# Editing a minibinder against endoribonuclease YbeY

The target was endoribonuclease YbeY from a Chloroflexota bacterium.

Target sequence: MLYQIIKGINQLVNQLIINDELTIITKEQQYLVKKSISLTLQEEISRQKVNVIFVDENEMKRINLQFRGVDSVTDVLSFQNNVNNKYYWPNEKKTDEELLGEIIICFSQLKRQSLDKKVELDYELALICVHGVLHLLGYDHHTKIEKRIMYSKTDNLLKNIFYKNE

Starting binder: QPVSPEDMATVLQAERELLRQGVTSPETGAFQRLRDIRDHLERIARSEEEWERLLAALQEKAALRVRV

Here is the predicted structure of the unmutated complex.
Amino acid sequence: MLYQIIKGINQLVNQLIINDELTIITKEQQYLVKKSISLTLQEEISRQKVNVIFVDENEMKRINLQFRGVDSVTDVLSFQNNVNNKYYWPNEKKTDEELLGEIIICFSQLKRQSLDKKVELDYELALICVHGVLHLLGYDHHTKIEKRIMYSKTDNLLKNIFYKNE
Amino acid sequence: QPVSPEDMATVLQAERELLRQGVTSPETGAFQRLRDIRDHLERIARSEEEWERLLAALQEKAALRVRV
């Protein structure tokens, strides 16, 4: 019984790598990131892997400028591994168990926006983790229908993250 | 300014060369691959103008993969 519970947890953890080289977040926040992403992948029935990378403001500005042409900090960027075929990556793997993508998070920007919005920092952290994973899964918010679907999924996931003890 | 086919070809050739050299691999995520390509393009660019054009081509390659 305990062994099977531990195996279930290990399966979900094996889908996620967190890189926080600067030790930006606490152990409790690492757990929240793991829970938020694992529940999103589970709800979307994905076995693919996600890397989460925490960066400071200077690095986020650099990334945003270099890859999006925008010279500003942002809270989160998602880099999807599998996309439509205009400029294929050579030797890209196409399996359900491979890397879904990377989520780049700027925690200091997150702290500022949680203060400005007067919301809990942990809530904002979970929200951008869910948002990032949904982007990696191909959801977007360009149209009214897309917004409704993505925001509805986000709201349901946040409720499960904070109101279900598992 | 639109990204020229020649500049895009240079970006694509850079990625193929990095794969051939073992600097990157099929298991490397899109973010890390883009950074490896960027670093290579910065090393081979012969002018600031060429660097800016190659970076614009890299941004077009990245646009299908990066979301906010």

All structures and effects on binding described here were computed predictions, not measurements.

## L19M and R65K

The binder's Leu19 rested against target Pro90. Its Arg65 hydrogen-bonded to the backbone of target Gln80 and Asn81, touched Val83 and Trp89, and formed a salt bridge with Glu92.

Against the target, these edits made for an essentially unchanged binder in the prediction. Met19 had no lasting contact, and Lys65 kept only the backbone-to-backbone bond with Gln80, suggesting that the lost contacts contributed little. The starting design remained the parent, the best design so far.

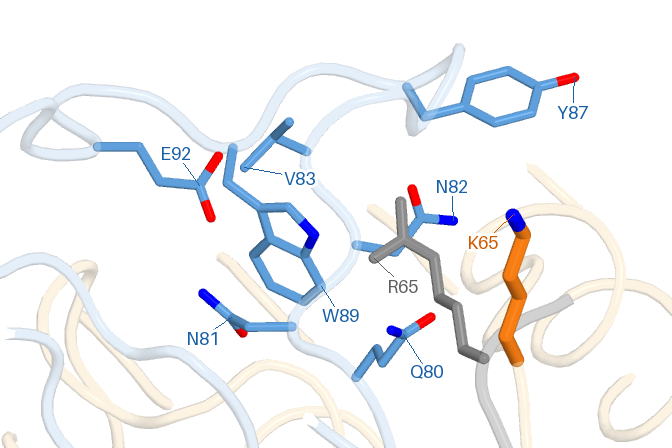
R65K near target Gln80, Trp89 and Glu92, with the old side chain gray, the new one orange and target residues blue. In every panel, a dashed line is a polar contact in that particular model; the text follows the consensus of the predictions, so the two can differ.

## R35F and R38Q

In the binder's second helix, Arg35 lay against target Phe67, and Arg38 hydrogen-bonded to target Gln66.

As far as predicted binding went, the pair was highly detrimental. The variant could not be placed reliably. Losing two long, positive side chains near target Glu59 may have hurt.

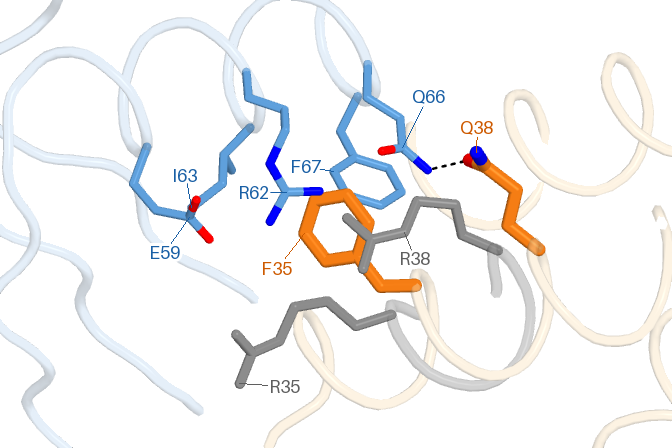
R35F and R38Q near target Glu59, Gln66 and Phe67.

## G29V and R65E

The binder's loop residue Gly29 grazed target Asn81, Leu99 and Glu102, while its Arg65 paired with target Glu92.

This variant was a much weaker predicted hit than the parent, with no dependable binding position. Valine may have strained the loop, or Glu65 may have repelled Glu92.

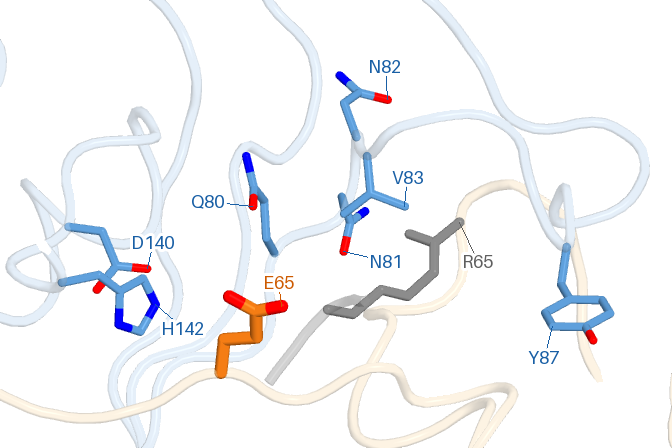
R65E laid onto the parent's pose, near target Gln80, Asn81 and Val83.

## E15R and R65Y

Glu15, in the binder's first helix, touched target Trp89 and Pro90. The binder's Arg65 also reached Trp89.

The computed verdict was reduced binding. The variant's placement was uncertain, so the charge reversal at position 15 could not be separated from the new ring at 65.

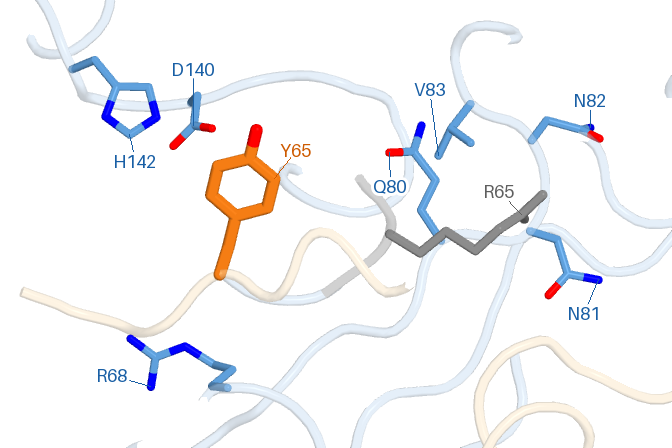
R65Y laid onto the parent's pose, near target Gln80, Asn81 and Val83.

## I37K and E60N

The binder's Ile37 leaned on target Trp89, and its Glu60, in the third helix, on target Tyr87.

These edits made for a worse predicted binder, without a trustworthy arrangement on the target. Lysine may have introduced a charge where a hydrophobic side chain fitted better.

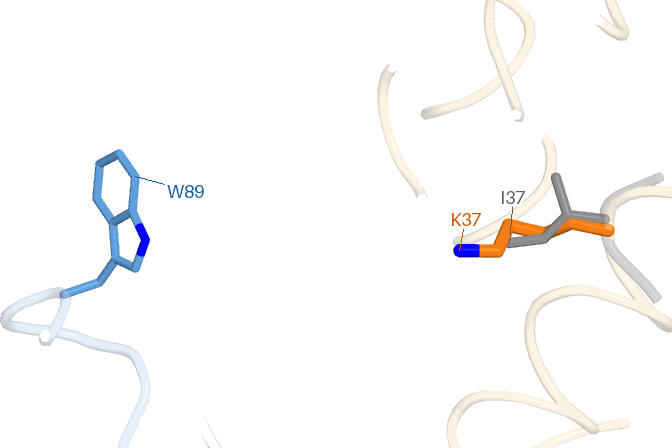
I37K beside target Trp89.

## E15D and R67E

The binder's Glu15 touched target Trp89 and Pro90. In its tail, Arg67 bonded backbone to backbone with target Ser78, touched His135 and formed a salt bridge with Asp140.

For modelled binding, the pair was detrimental, and no clear complex emerged. Glu67 plausibly turned attraction to Asp140 into repulsion.

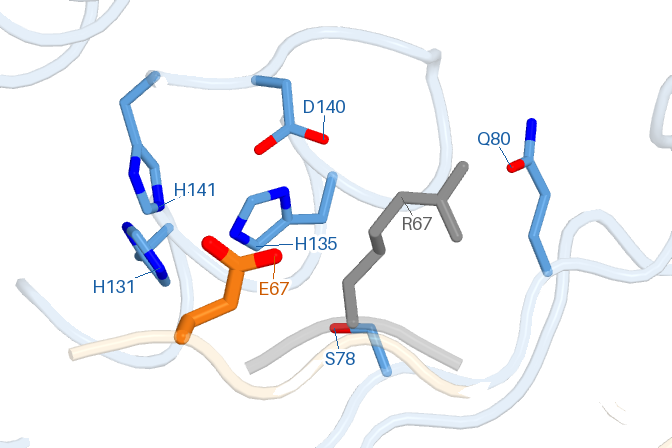
R67E laid onto the parent's pose, near target Ser78, His135 and Asp140.

## L34D and E60I

The binder's Leu34 nestled among target Phe67, Phe79 and Trp89, and its Glu60 touched target Tyr87.

The variant was a far weaker predicted hit than the parent and found no convincing position. Aspartate, short, charged and poor at forming helices, may have suited this aromatic patch badly, although Ile60 could also have contributed.

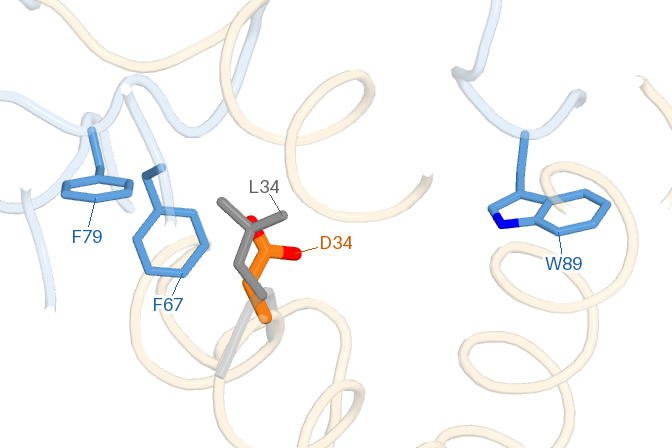
L34D among target Phe67, Phe79 and Trp89.

## E15A and L58A

The binder's Glu15 met target Trp89 and Pro90, while its Leu58 covered part of target Phe67.

The predicted verdict was sharply reduced binding, with the placement unresolved. Both edits shortened side chains, and Ala58 may have left a gap beside Phe67 or between the binder's helices.

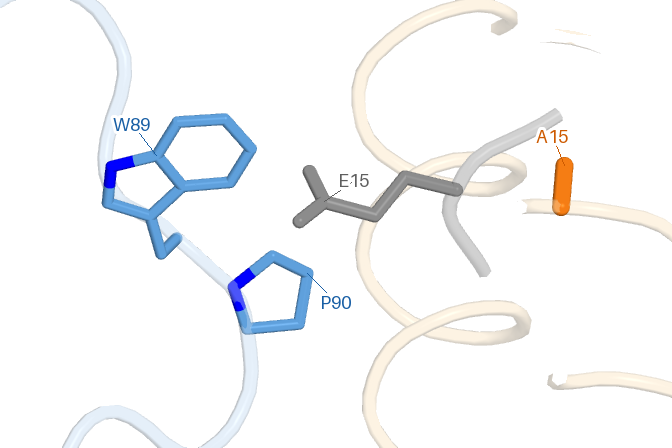
E15A laid onto the parent's pose, near target Trp89 and Pro90.

## R20E and R65Y

The binder's Arg20 had no lasting target contact, whereas its Arg65 engaged target Gln80, Asn81, Val83, Trp89 and Glu92.

Together, the edits made for a much worse predicted binder that could not be positioned with confidence. The contacts did not reveal which edit was responsible.

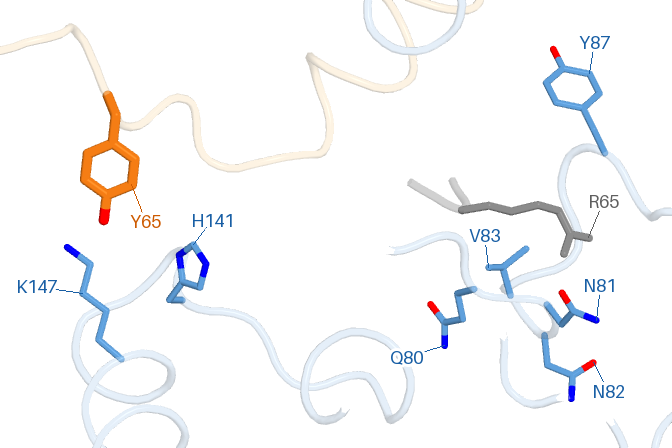
R65Y laid onto the parent's pose, near target Gln80, Val83 and Tyr87.

## F31M and E60Q

The binder's Phe31 sat among target Ile53, Ile63, Phe79, Glu102 and Ile104, with its backbone bonded to Glu102. Its Glu60 touched target Tyr87.

As far as computed binding went, the pair was detrimental and left the pose in doubt. Flexible methionine may have filled this largely hydrophobic pocket less well than a rigid ring.

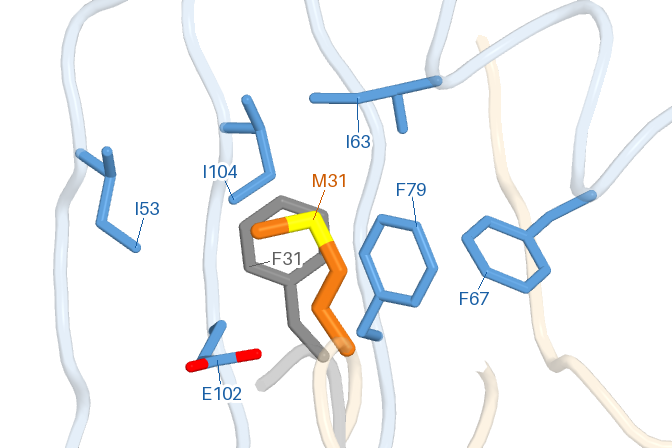
F31M among target Ile53, Ile63, Phe79 and Ile104.

## G29R and R33I

The binder's Gly29 lay at the fringe of target Asn81, Leu99 and Glu102, and its Arg33 rested on target Trp89.

This variant was a far weaker predicted hit than the parent, with no reliable pose. Both replacements of Gly29 had now accompanied large losses, hinting that the loop needed glycine's small size or flexibility, though neither was tested alone.

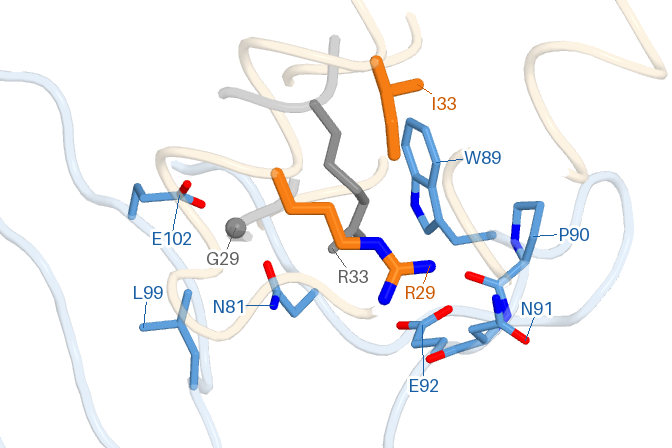
G29R and R33I laid onto the parent's pose, near target Asn81, Trp89 and Glu102.

## R33Y and V68Y

The binder's Arg33 touched target Trp89. Its final residue, Val68, lay against target Arg68 and bonded through its backbone to His131 and His135.

The modelled verdict was essentially unchanged binding. Tyr33 touched target Trp89 and Pro90, while Tyr68 kept Arg68 and His135 but lost His131. Both sites apparently had room for a ring, but the starting design stayed the parent.

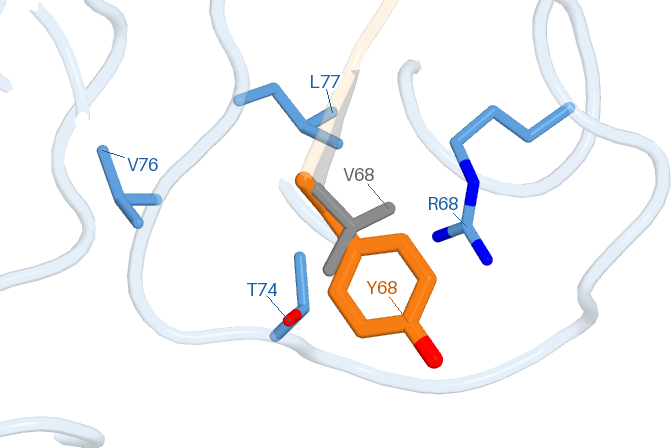
V68Y near target Arg68 and Leu77.

## E27A and L34E

The binder's Glu27 formed a salt bridge with target Lys93, and its Leu34 contacted target Phe67, Phe79 and Trp89.

These edits made for a roughly unchanged predicted binder and were not kept. Ala27 lost the bridge, Glu34 retained only Phe67, and the binder's Arg38 gained a salt bridge to target Glu59. Position 34 could therefore accept a charge, perhaps because glutamate reaches farther toward solvent and suits helices better than aspartate.

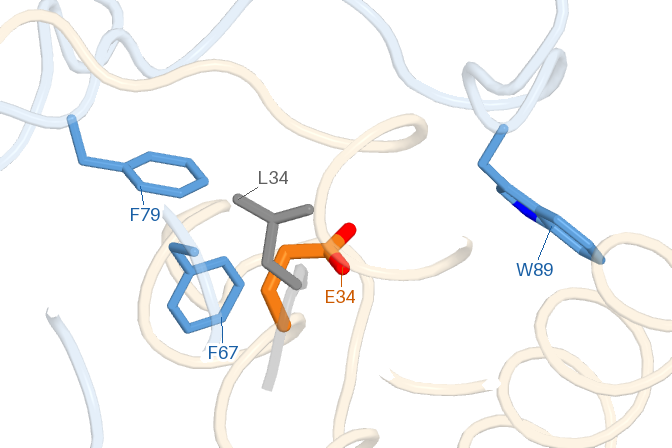
L34E beside target Phe67, Phe79 and Trp89.

## L64Q and R65Y

The binder's Leu64 only brushed target Val83, Lys86 and Tyr87. Its neighbor Arg65 contacted target Gln80, Asn81, Val83, Trp89 and Glu92.

For predicted binding, the pair was highly beneficial, and this variant became the parent. Gln64 touched target Asn85 and Lys86 and hydrogen-bonded to the Lys86 backbone, which leucine's side chain cannot do. Tyr65 kept the Gln80 backbone bond, lay against Val83 and Trp89, and hydrogen-bonded to Asn85 and Trp89.

Since R65Y had appeared in two poorer variants, tyrosine did not guarantee a gain. Gln64 may have supplied the benefit, the pair may have cooperated, or the earlier partner edits may have been harmful.

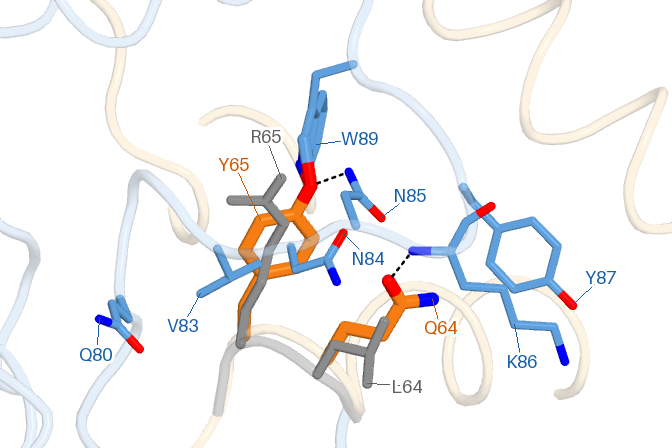
R65Y and L64Q near target Val83, Asn85, Lys86 and Trp89.

## M8Q and A56P

The binder's Met8 touched target Tyr87, while Ala56, in its third helix, had no persistent target contact.

The variant was a stronger predicted hit than the parent and replaced it. Neither new residue held a target contact, but the pose shifted. The binder's Arg38 gained target Glu59 and Phe67, and its Trp51 reached target Gln66. The benefit seemed indirect, perhaps from proline bending the helix or from releasing Tyr87.

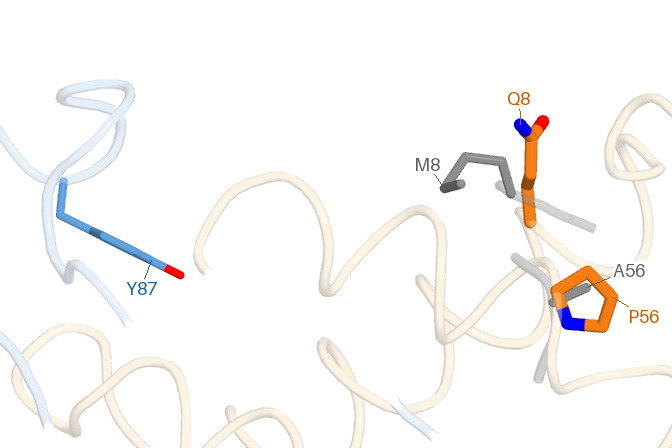
M8Q and A56P, with target Tyr87.

## Q13R and R38Y

The binder's Gln13 made no regular target contact. Its Arg38 paired with target Glu59, hydrogen-bonded to Gln66 and touched Phe67, but also sat near positively charged Arg62.

The computed verdict was about the same binding, so the parent stayed. Arg13 remained unengaged, and Tyr38 lay against Gln66 and Phe67 without the polar bonds. The binder's Arg35 took over the bridge to Glu59, possibly compensating.

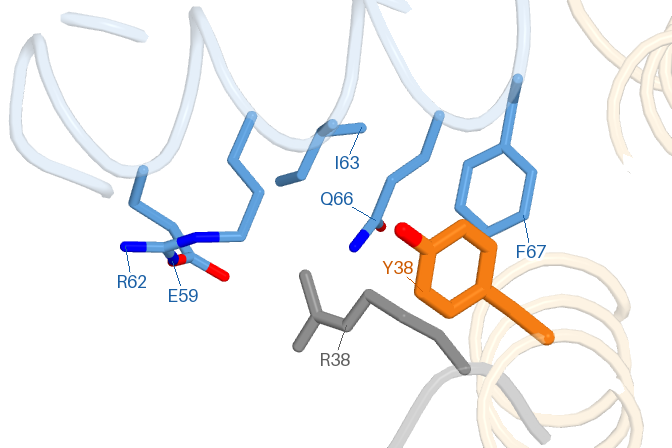
R38Y near target Glu59, Arg62, Gln66 and Phe67.

## Q32E and R38Y

The binder's Gln32 bonded through its backbone to target Glu102, and its Arg38 engaged target Glu59, Gln66 and Phe67.

These edits made for a worse predicted binder. Glu32 merely skimmed Glu102, Tyr38 kept only Gln66, and the binder's Leu58 lost target Phe67. Because R38Y had been tolerated alongside Q13R, repulsion between Glu32 and Glu102 was a likely cause.

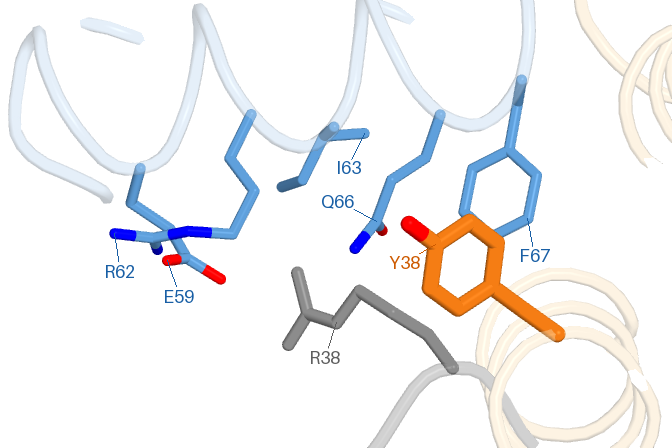
R38Y near target Glu59, Gln66 and Phe67.

## R38Y and Q59N

The binder's Arg38 again bridged to target Glu59. Its Gln59 hydrogen-bonded to the backbone of target Leu65 and touched Phe67, Arg68 and Gly69.

As far as predicted binding went, the pair was highly detrimental. Tyr38 touched only Gln66, and Asn59 made just glancing contacts. The binder's Arg35 picked up Glu59 as it had in the tolerated R38Y variant, which pointed toward asparagine being too short to reach Leu65.

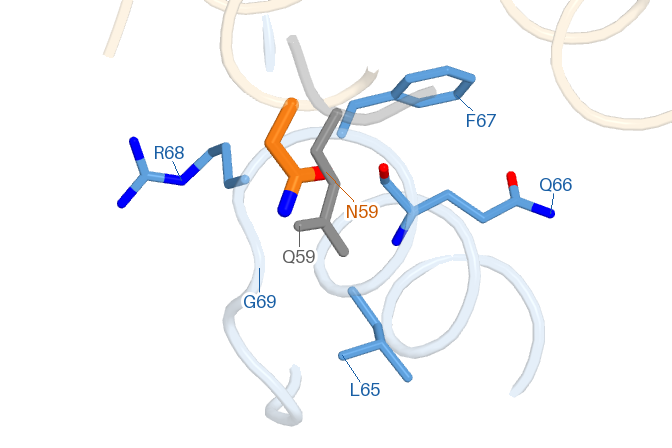
Q59N near target Leu65, Phe67, Arg68 and Gly69.

## The final design

The best design carried M8Q, A56P, L64Q and R65Y. It was predicted to bind far better than the starting design, with a confidently modelled interface.

Final binder: QPVSPEDQATVLQAERELLRQGVTSPETGAFQRLRDIRDHLERIARSEEEWERLLPALQEKAAQYVRV

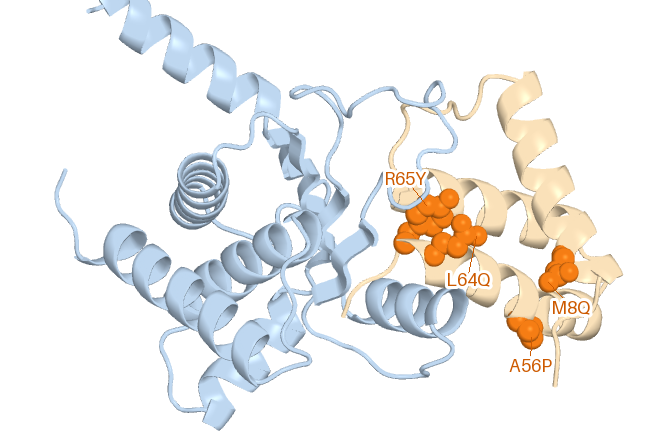
The final complex, with the target pale blue, the binder pale orange and the changed side chains as orange spheres.

## What the target wants from a binder

The predictions favored an aromatic ring at binder position 31, set among target Ile53, Ile63, Phe67, Phe79 and Ile104. Binder Leu34, Arg35, Leu58 and Ala62 also covered target Phe67. Nearby, they favored a long polar Gln59 reaching the target's Leu65 backbone. Binder Arg38 engaged target Glu59 and Gln66, although tyrosine could substitute in one combination.

Backbone hydrogen bonds held two further regions: binder residues 30 to 32 at target Asn81 and Glu102, and binder residues 65 and 67 at target Gln80 and Ser78. Gln64 with Tyr65 gave the largest predicted gain, and Gln8 with Pro56 added to it. However, the new side-chain contacts at 64 and 65 did not persist in the final pose, so their role remained uncertain.

Because edits came in pairs, the cautions are tentative. The predictions disfavored replacing binder Gly29 or Phe31, shortening Leu58 or Gln59, putting aspartate at 34 or lysine at 37, and placing glutamate at 32, 65 or 67, near the target's own acidic residues.